The site on this trypanosomatid kinesin posed a problem of mixed chemistry: a binder had to cover a long helical surface on which hydrophobic side chains lay among serines, threonines and glutamates. The starting design was a 63-residue minibinder that met this surface with two helices. All structures and effects described here were computed, and none was tested by experiment.

Target sequence: MLPWIRSALFGDGSPHHEENTTHVAIADLRAITAEIDTLQRSVEATAQALASTNENAKLFLQSIEALLLETFDSASDAAETSPETTQVLEIRASLQEERATLIKTLLQERELIEMRLFRAQLQLRALERQREIVAAAVEGLDNPSSRAASVVFPAAEAPQFLPTALERKKLLALANTGNSGTP

Starting binder: SLVEHATRVVSIAERLLPLLRRLIRARPSGRFERLYREAKRPKEAMERLLAPAIARERREGRL

Here is the predicted structure of the unmutated complex.
């Protein structure tokens, strides 16, 4: 709890104490608002970059799969083994290896970034609640007749926005299916 | 980190495009040329996404 909030709620009401408390309260509200703005921009930029990264990786995977299909038709002719057919088969093997690596990269690293993004969203919600408390306390300083009645503290609660057991199970299942069977 | 993830995706694309050029040389096809051009676009988009982060890391000496 910020020291000036305790003084505003339970203090002696000294005139010079209230003036100092008002200046500190306004500064704290500005600091919390700036922190919220910074975190919100970071969350939005990260989410957009992750979505763009995943979409581009999907397009590479689609390109690799299209090439594997095109080269399968070319490689499956009844003709004898030619130098050109051997080169196509070698290139296909390299493409299959890159496909497996891309799928592994998508599954392993995407999950970690998504979990970090979720935790940042929880932090954002916590900061927004804290700003509500500080703003209510500042309003109480500006309107003394409502001071004692208007400040509402939210109930103390554990964060309940962690991924559910089902969401964690789904994320773990996605990470464990990196055996390159099917996309 | 997101920078590390995107860097690995670009690295895969950097290995993919030469394979496509080798394939086009081995079996010339308008479809392969079209697929080559379509694969370049996501690589370039990822590089634009990464450019500010790479520049920041170079100023700080992390790359």

Each variant was made from the best design so far, and its substitutions were kept only where stated. Residues belong to the binder unless marked as the target's.

The first variant combined L19E, L23A and P42W. On helix 1, L19 had touched target S94 and L95, and L23 target T71, V88 and I91; on helix 2, P42 had met target N56, L59 and F60. Judged against the start, the set conferred diminished predicted binding. No reliable pose emerged, though lost hydrophobic packing and a crowded tryptophan were plausible causes.

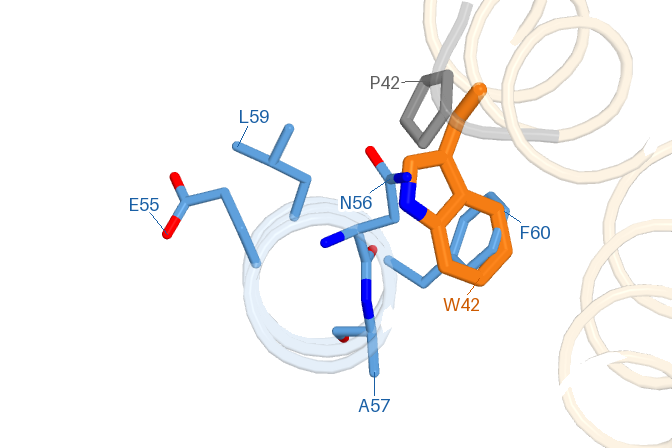
P42W overlaid on the earlier pose near target N56, L59 and F60, with the old side chain gray, the new one orange and target residues blue. Dashes in these pictures mark polar contacts in a single prediction; the text counts only contacts that most of the models share.

Next came H5Y, A26K and R27G. On helix 1, H5 had rested against target L106, E109 and I113, while A26 grazed target E84, Q87 and V88; loop residue R27 had touched target S74 and V88. Predicted binding was judged better, and all three were carried forward. Y5 kept the histidine's partners, added target L50, T53, T105 and R110, and hydrogen-bonded to target N54. K26 and G27 made no lasting contact, and E4 came near the like-charged target E109. The tyrosine's reach across two target helices offered a likely explanation, although it was not tested alone.

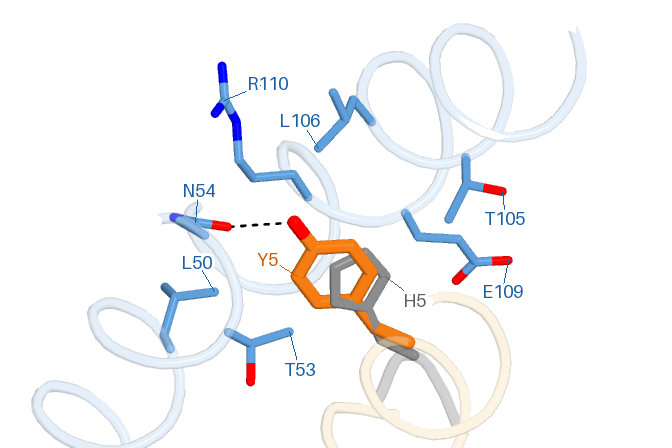
H5Y among target L50, T53, N54, L106 and E109.

Y5L, A13L and L19Q replaced that tyrosine, a helix 1 alanine against target F60, and the leucine now on target I91, S94 and L95. With these applied, binding was expected to fall sharply. The complex could not be placed with confidence, but leucine lacked the hydroxyl for target N54 and may have been too large at position 13.

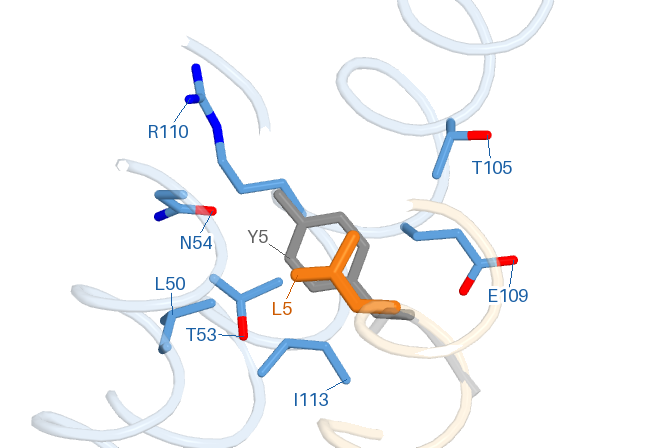
Y5L overlaid on the earlier pose near target L50, T53 and N54.

A39F and M46Q altered helix 2, where A39 had touched target F60 and M46 had lain along target T53 and N56. The model estimated that the pair greatly diminished binding, and gave no dependable structure. Phenylalanine may have crowded target F60, or glutamine may have packed less well than methionine.

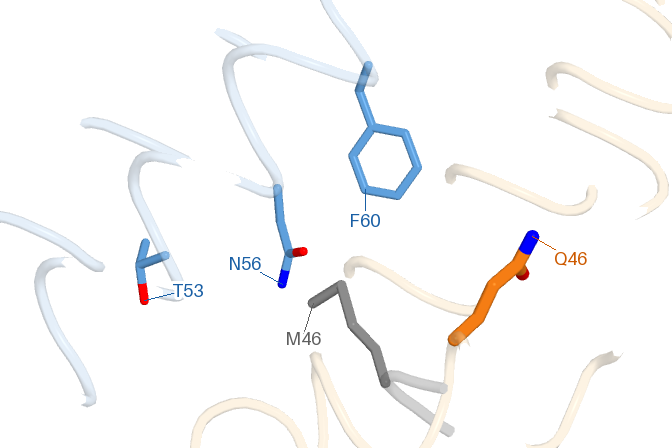
M46Q beside target T53, N56 and F60.

R8E, I12L and A13E followed on helix 1. R8 had touched target T105 and formed a salt bridge with target E109, I12 had met target T101 and L102, and A13 target F60. This variant was predicted to bind far less tightly than the best design so far. Its contacts were unresolved, but one new carboxylate probably faced another acid, and the other an aromatic ring.

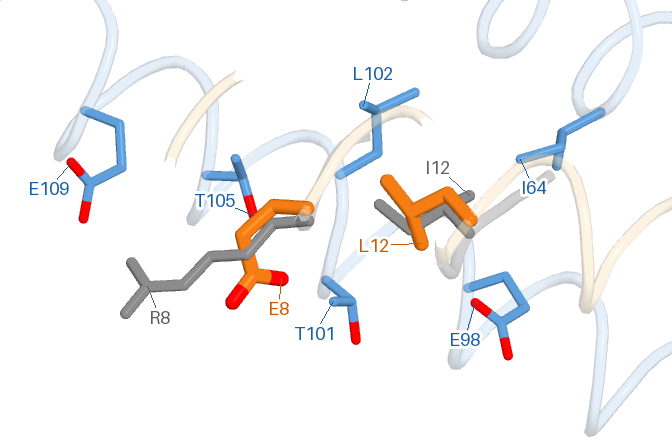
I12L and R8E near target T101, L102, T105 and E109.

A13L and A39T changed both alanines that touched target F60. Against the best design so far, they conferred much weaker predicted binding, with no settled pose. Both replacements were larger, suggesting little spare room around the ring.

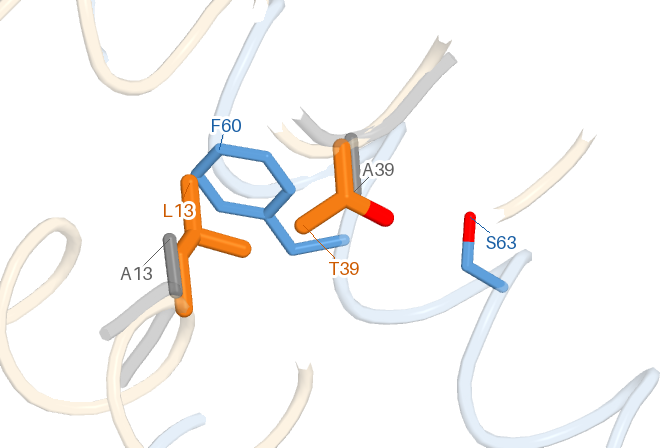
A13L and A39T overlaid on the earlier pose near target F60 and S63.

R8H, R22Y and P42S replaced the partner of target E109, a helix 1 arginine against target I91, and the proline on target N56, L59 and F60. Computed binding was judged far worse. The geometry was uncertain, though histidine, shorter and mostly neutral, was unlikely to preserve the salt bridge.

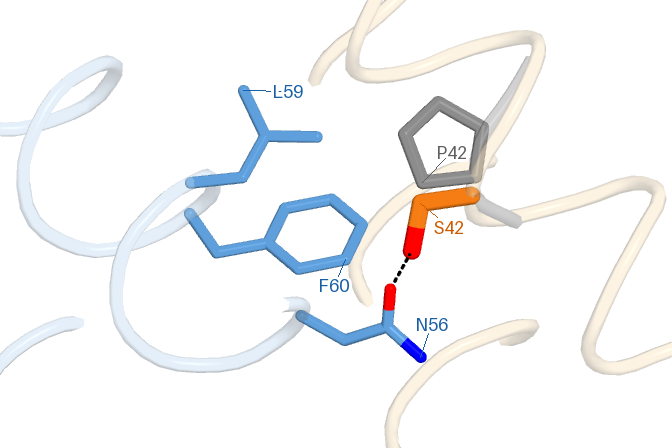
P42S beside target N56, L59 and F60.

L23F was paired with E38A. L23 had sat against target T71 and I91, while E38 on helix 2 only brushed target L59. With both applied, modelled binding dropped steeply. No trustworthy contacts were available to explain this, although a rigid ring may have fitted poorly in the leucine's space.

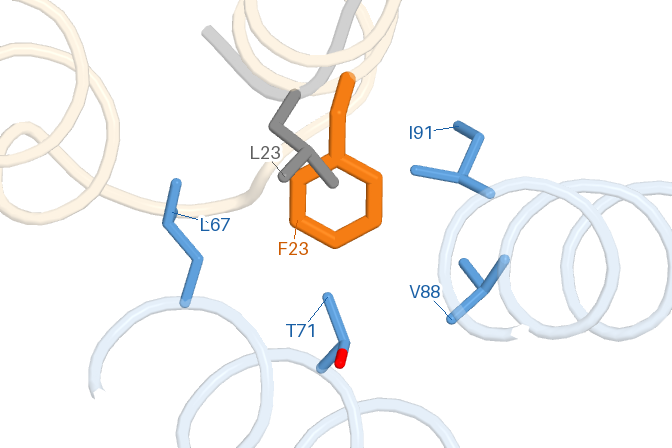
L23F among target L67, T71, V88 and I91.

L16E, R22E and L23R changed helix 1 where L16 had touched target I64, R22 target I91, and L23 target T71 and I91. The model estimated a large loss of binding and found no convincing arrangement. Burying charges in place of two leucines would probably have carried a heavy desolvation cost.

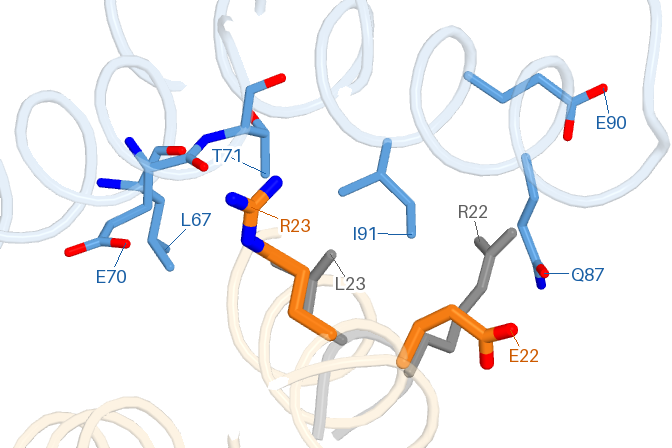
L23R and R22E overlaid on the earlier pose near target T71, E90 and I91.

S1V and I12L replaced the terminal serine, which had skimmed target I113 and R116, and the isoleucine on target T101 and L102. The variant was predicted to bind far less tightly. Without a reliable pose, so large an effect remained unexplained; branching at position 12 may have mattered, but S1V could not be excluded.

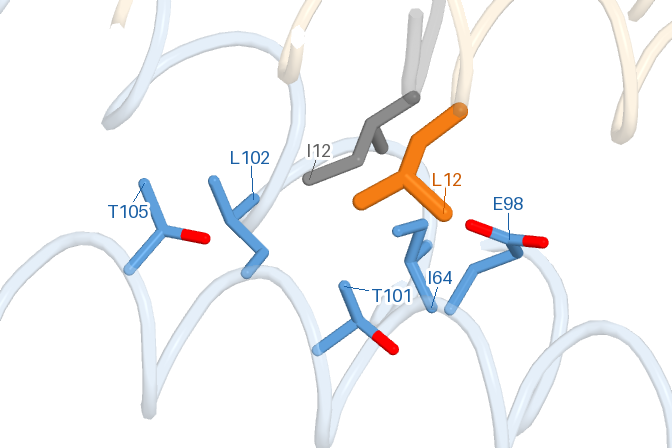
I12L overlaid on the earlier pose near target T101 and L102.

R15Q was combined with P42W. R15 on helix 1 had formed a salt bridge with target E98, and P42 had met target N56, L59 and F60. Together they conferred greatly diminished predicted binding. The interface was unresolved, leaving the missing charge and the indole's bulk as possible causes.

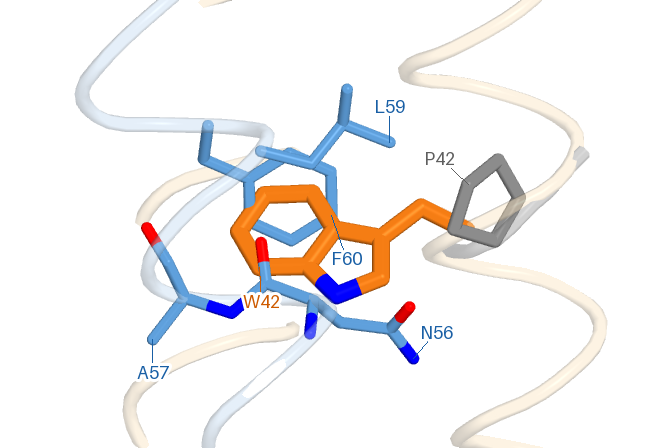
P42W overlaid on the earlier pose near target N56, A57, L59 and F60.

Y5M, L16S and L19N replaced the tyrosine bonded to target N54, the leucine on target I64, and the leucine on target I91, S94 and L95. Predicted binding was judged far worse, and no firm pose resulted. Helix 1 had presumably surrendered too much nonpolar surface, along with a hydrogen bond.

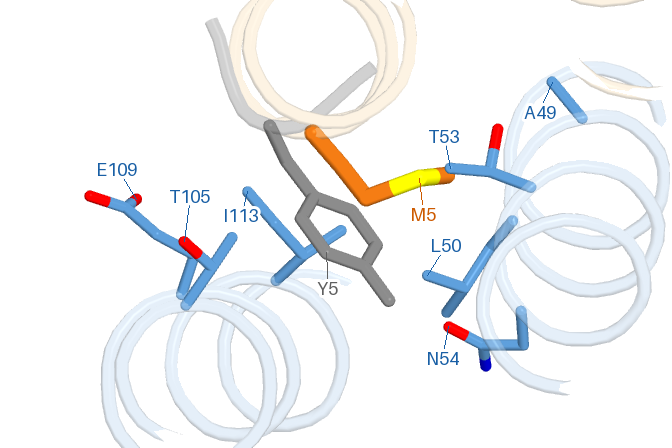
Y5M overlaid on the earlier pose near target L50, T53, N54 and E109.

L20M and G27R changed a helix 1 leucine that had touched target L67 and a loop glycine with no steady partner. With these applied, predicted binding rose greatly, and both were carried forward. M20 reached target I64 as well as L67, while the restored R27 hydrogen-bonded to target S74 and lay against target V88. Elsewhere, L16 gained target F60 and L95, V9 traded target A57 for L102, E4 was no longer close to target E109, and R8 lost its packing against that glutamate while keeping the salt bridge. A flexible methionine and an anchored loop may both have seated the helix better; their shares were not separated.

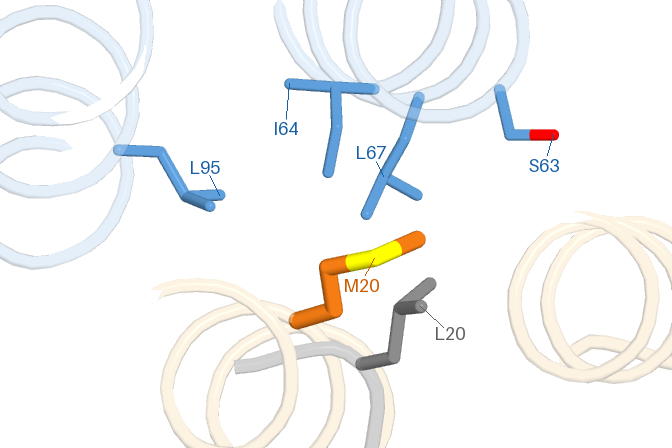
L20M among target S63, I64, L67 and L95.

L16P, L19F and R27A came next. L16 had contacted target F60, I64, L95 and E98, L19 target S94 and L95, and R27 target S74 and V88. The model estimated severely diminished binding, without a credible pose. Proline, lacking a backbone NH, probably disturbed helix 1, and alanine could not supply arginine's side-chain hydrogen bond.

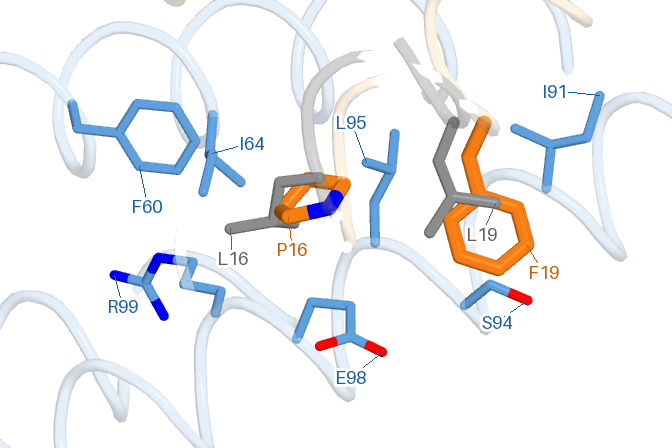
L16P and L19F near target F60, I64, S94 and L95.

L19F and M46F placed rings where leucine had met target S94 and L95 and methionine had met target T53 and N56. This variant was expected to bind much less tightly than the best design so far. Its placement was uncertain, but the result suggested that hydrophobicity could not make up for altered shape at one or both sites.

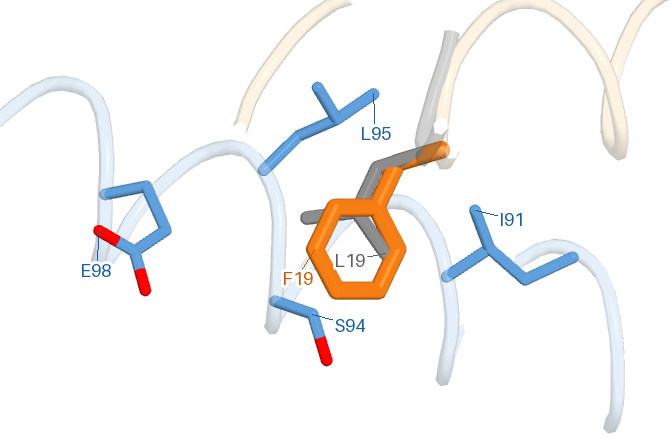
L19F overlaid on the earlier pose near target I91, S94 and L95.

L19S and P42T put hydroxyl side chains in place of the leucine on target S94 and L95 and the proline on target N56, L59 and F60. The pair conferred much poorer predicted binding. S19 retained only target L95, while T42 kept the proline's partners; L2 lost target T46, and R27 added packing against target S74. Reduced burial at position 19 may have contributed, but these modest shifts did not fully explain the drop.

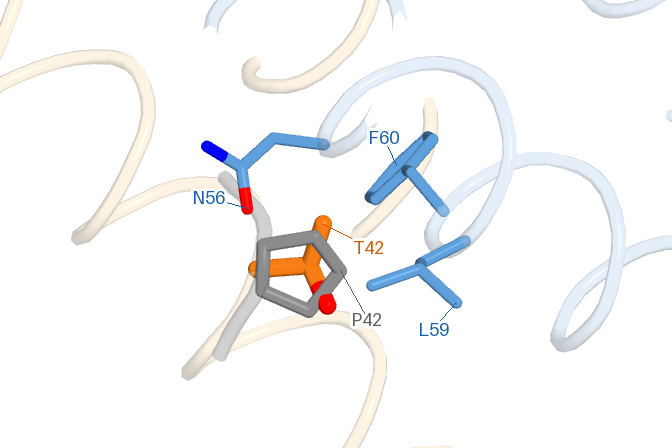
P42T beside target N56, L59 and F60.

I12F, L16Y and E38Y introduced three aromatics. I12 had touched target T101 and L102, L16 had met target F60, I64, L95 and E98, and E38 had grazed target S63. Computed binding was judged far worse. No well-defined complex emerged, but the rings at positions 12 and 16 may have overfilled the interface.

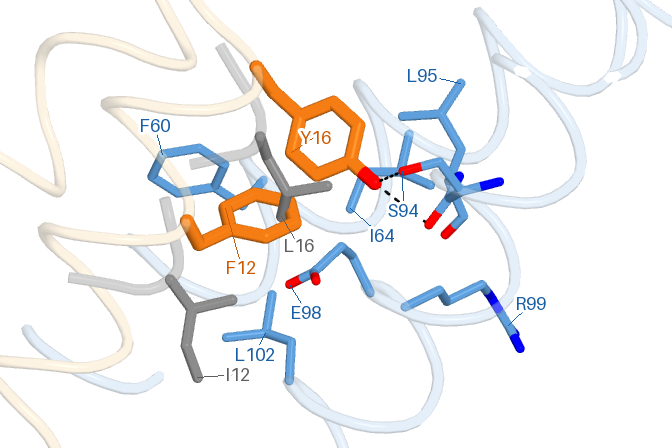
L16Y and I12F near target F60, I64, L95 and L102.

The best design overall differed from the start by H5Y, L20M and A26K, with position 27 back at arginine. It was predicted to bind far better than the start, through a confidently modelled interface in which K26 now hydrogen-bonded to target Q87.

Final binder: SLVEYATRVVSIAERLLPLMRRLIRKRPSGRFERLYREAKRPKEAMERLLAPAIARERREGRL

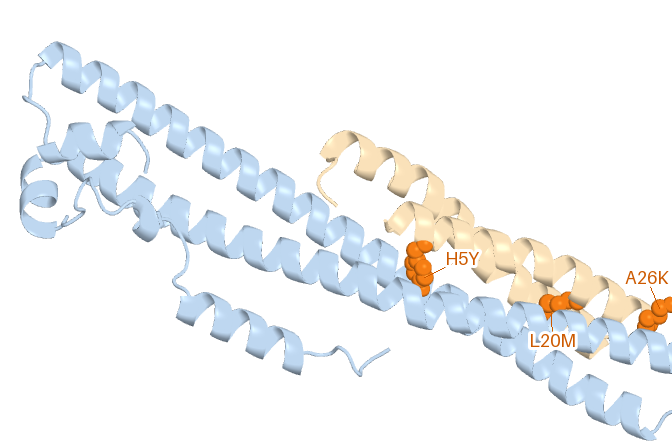
The whole final complex, with the target pale blue, the binder pale orange and the side chains that differ from the start as orange spheres.

The predictions favored an aliphatic stripe along helix 1: I12 on target T101 and L102, L16 and L19 around target L95, M20 on target I64 and L67, and L23 among target T71, V88 and I91. They also favored designs with tyrosine at position 5, spanning two target helices and bonding to target N54. Around target F60, the preferred side chains were compact (A13, A39 and P42), with flexible M46 nearby, while F32 and L35 covered target L67. Arginines supplied polar anchors: R8, R15 and R31 paired with target E109, E98 and E70, respectively, and R27 bonded to target S74.

Because substitutions always came in groups, each positional preference remained an inference. Taken together, the predictions favored keeping those arginines and the existing aliphatic shapes, and avoiding polar, charged or aromatic replacements at positions 16, 19 and 23, proline within helix 1, and added bulk beside target F60.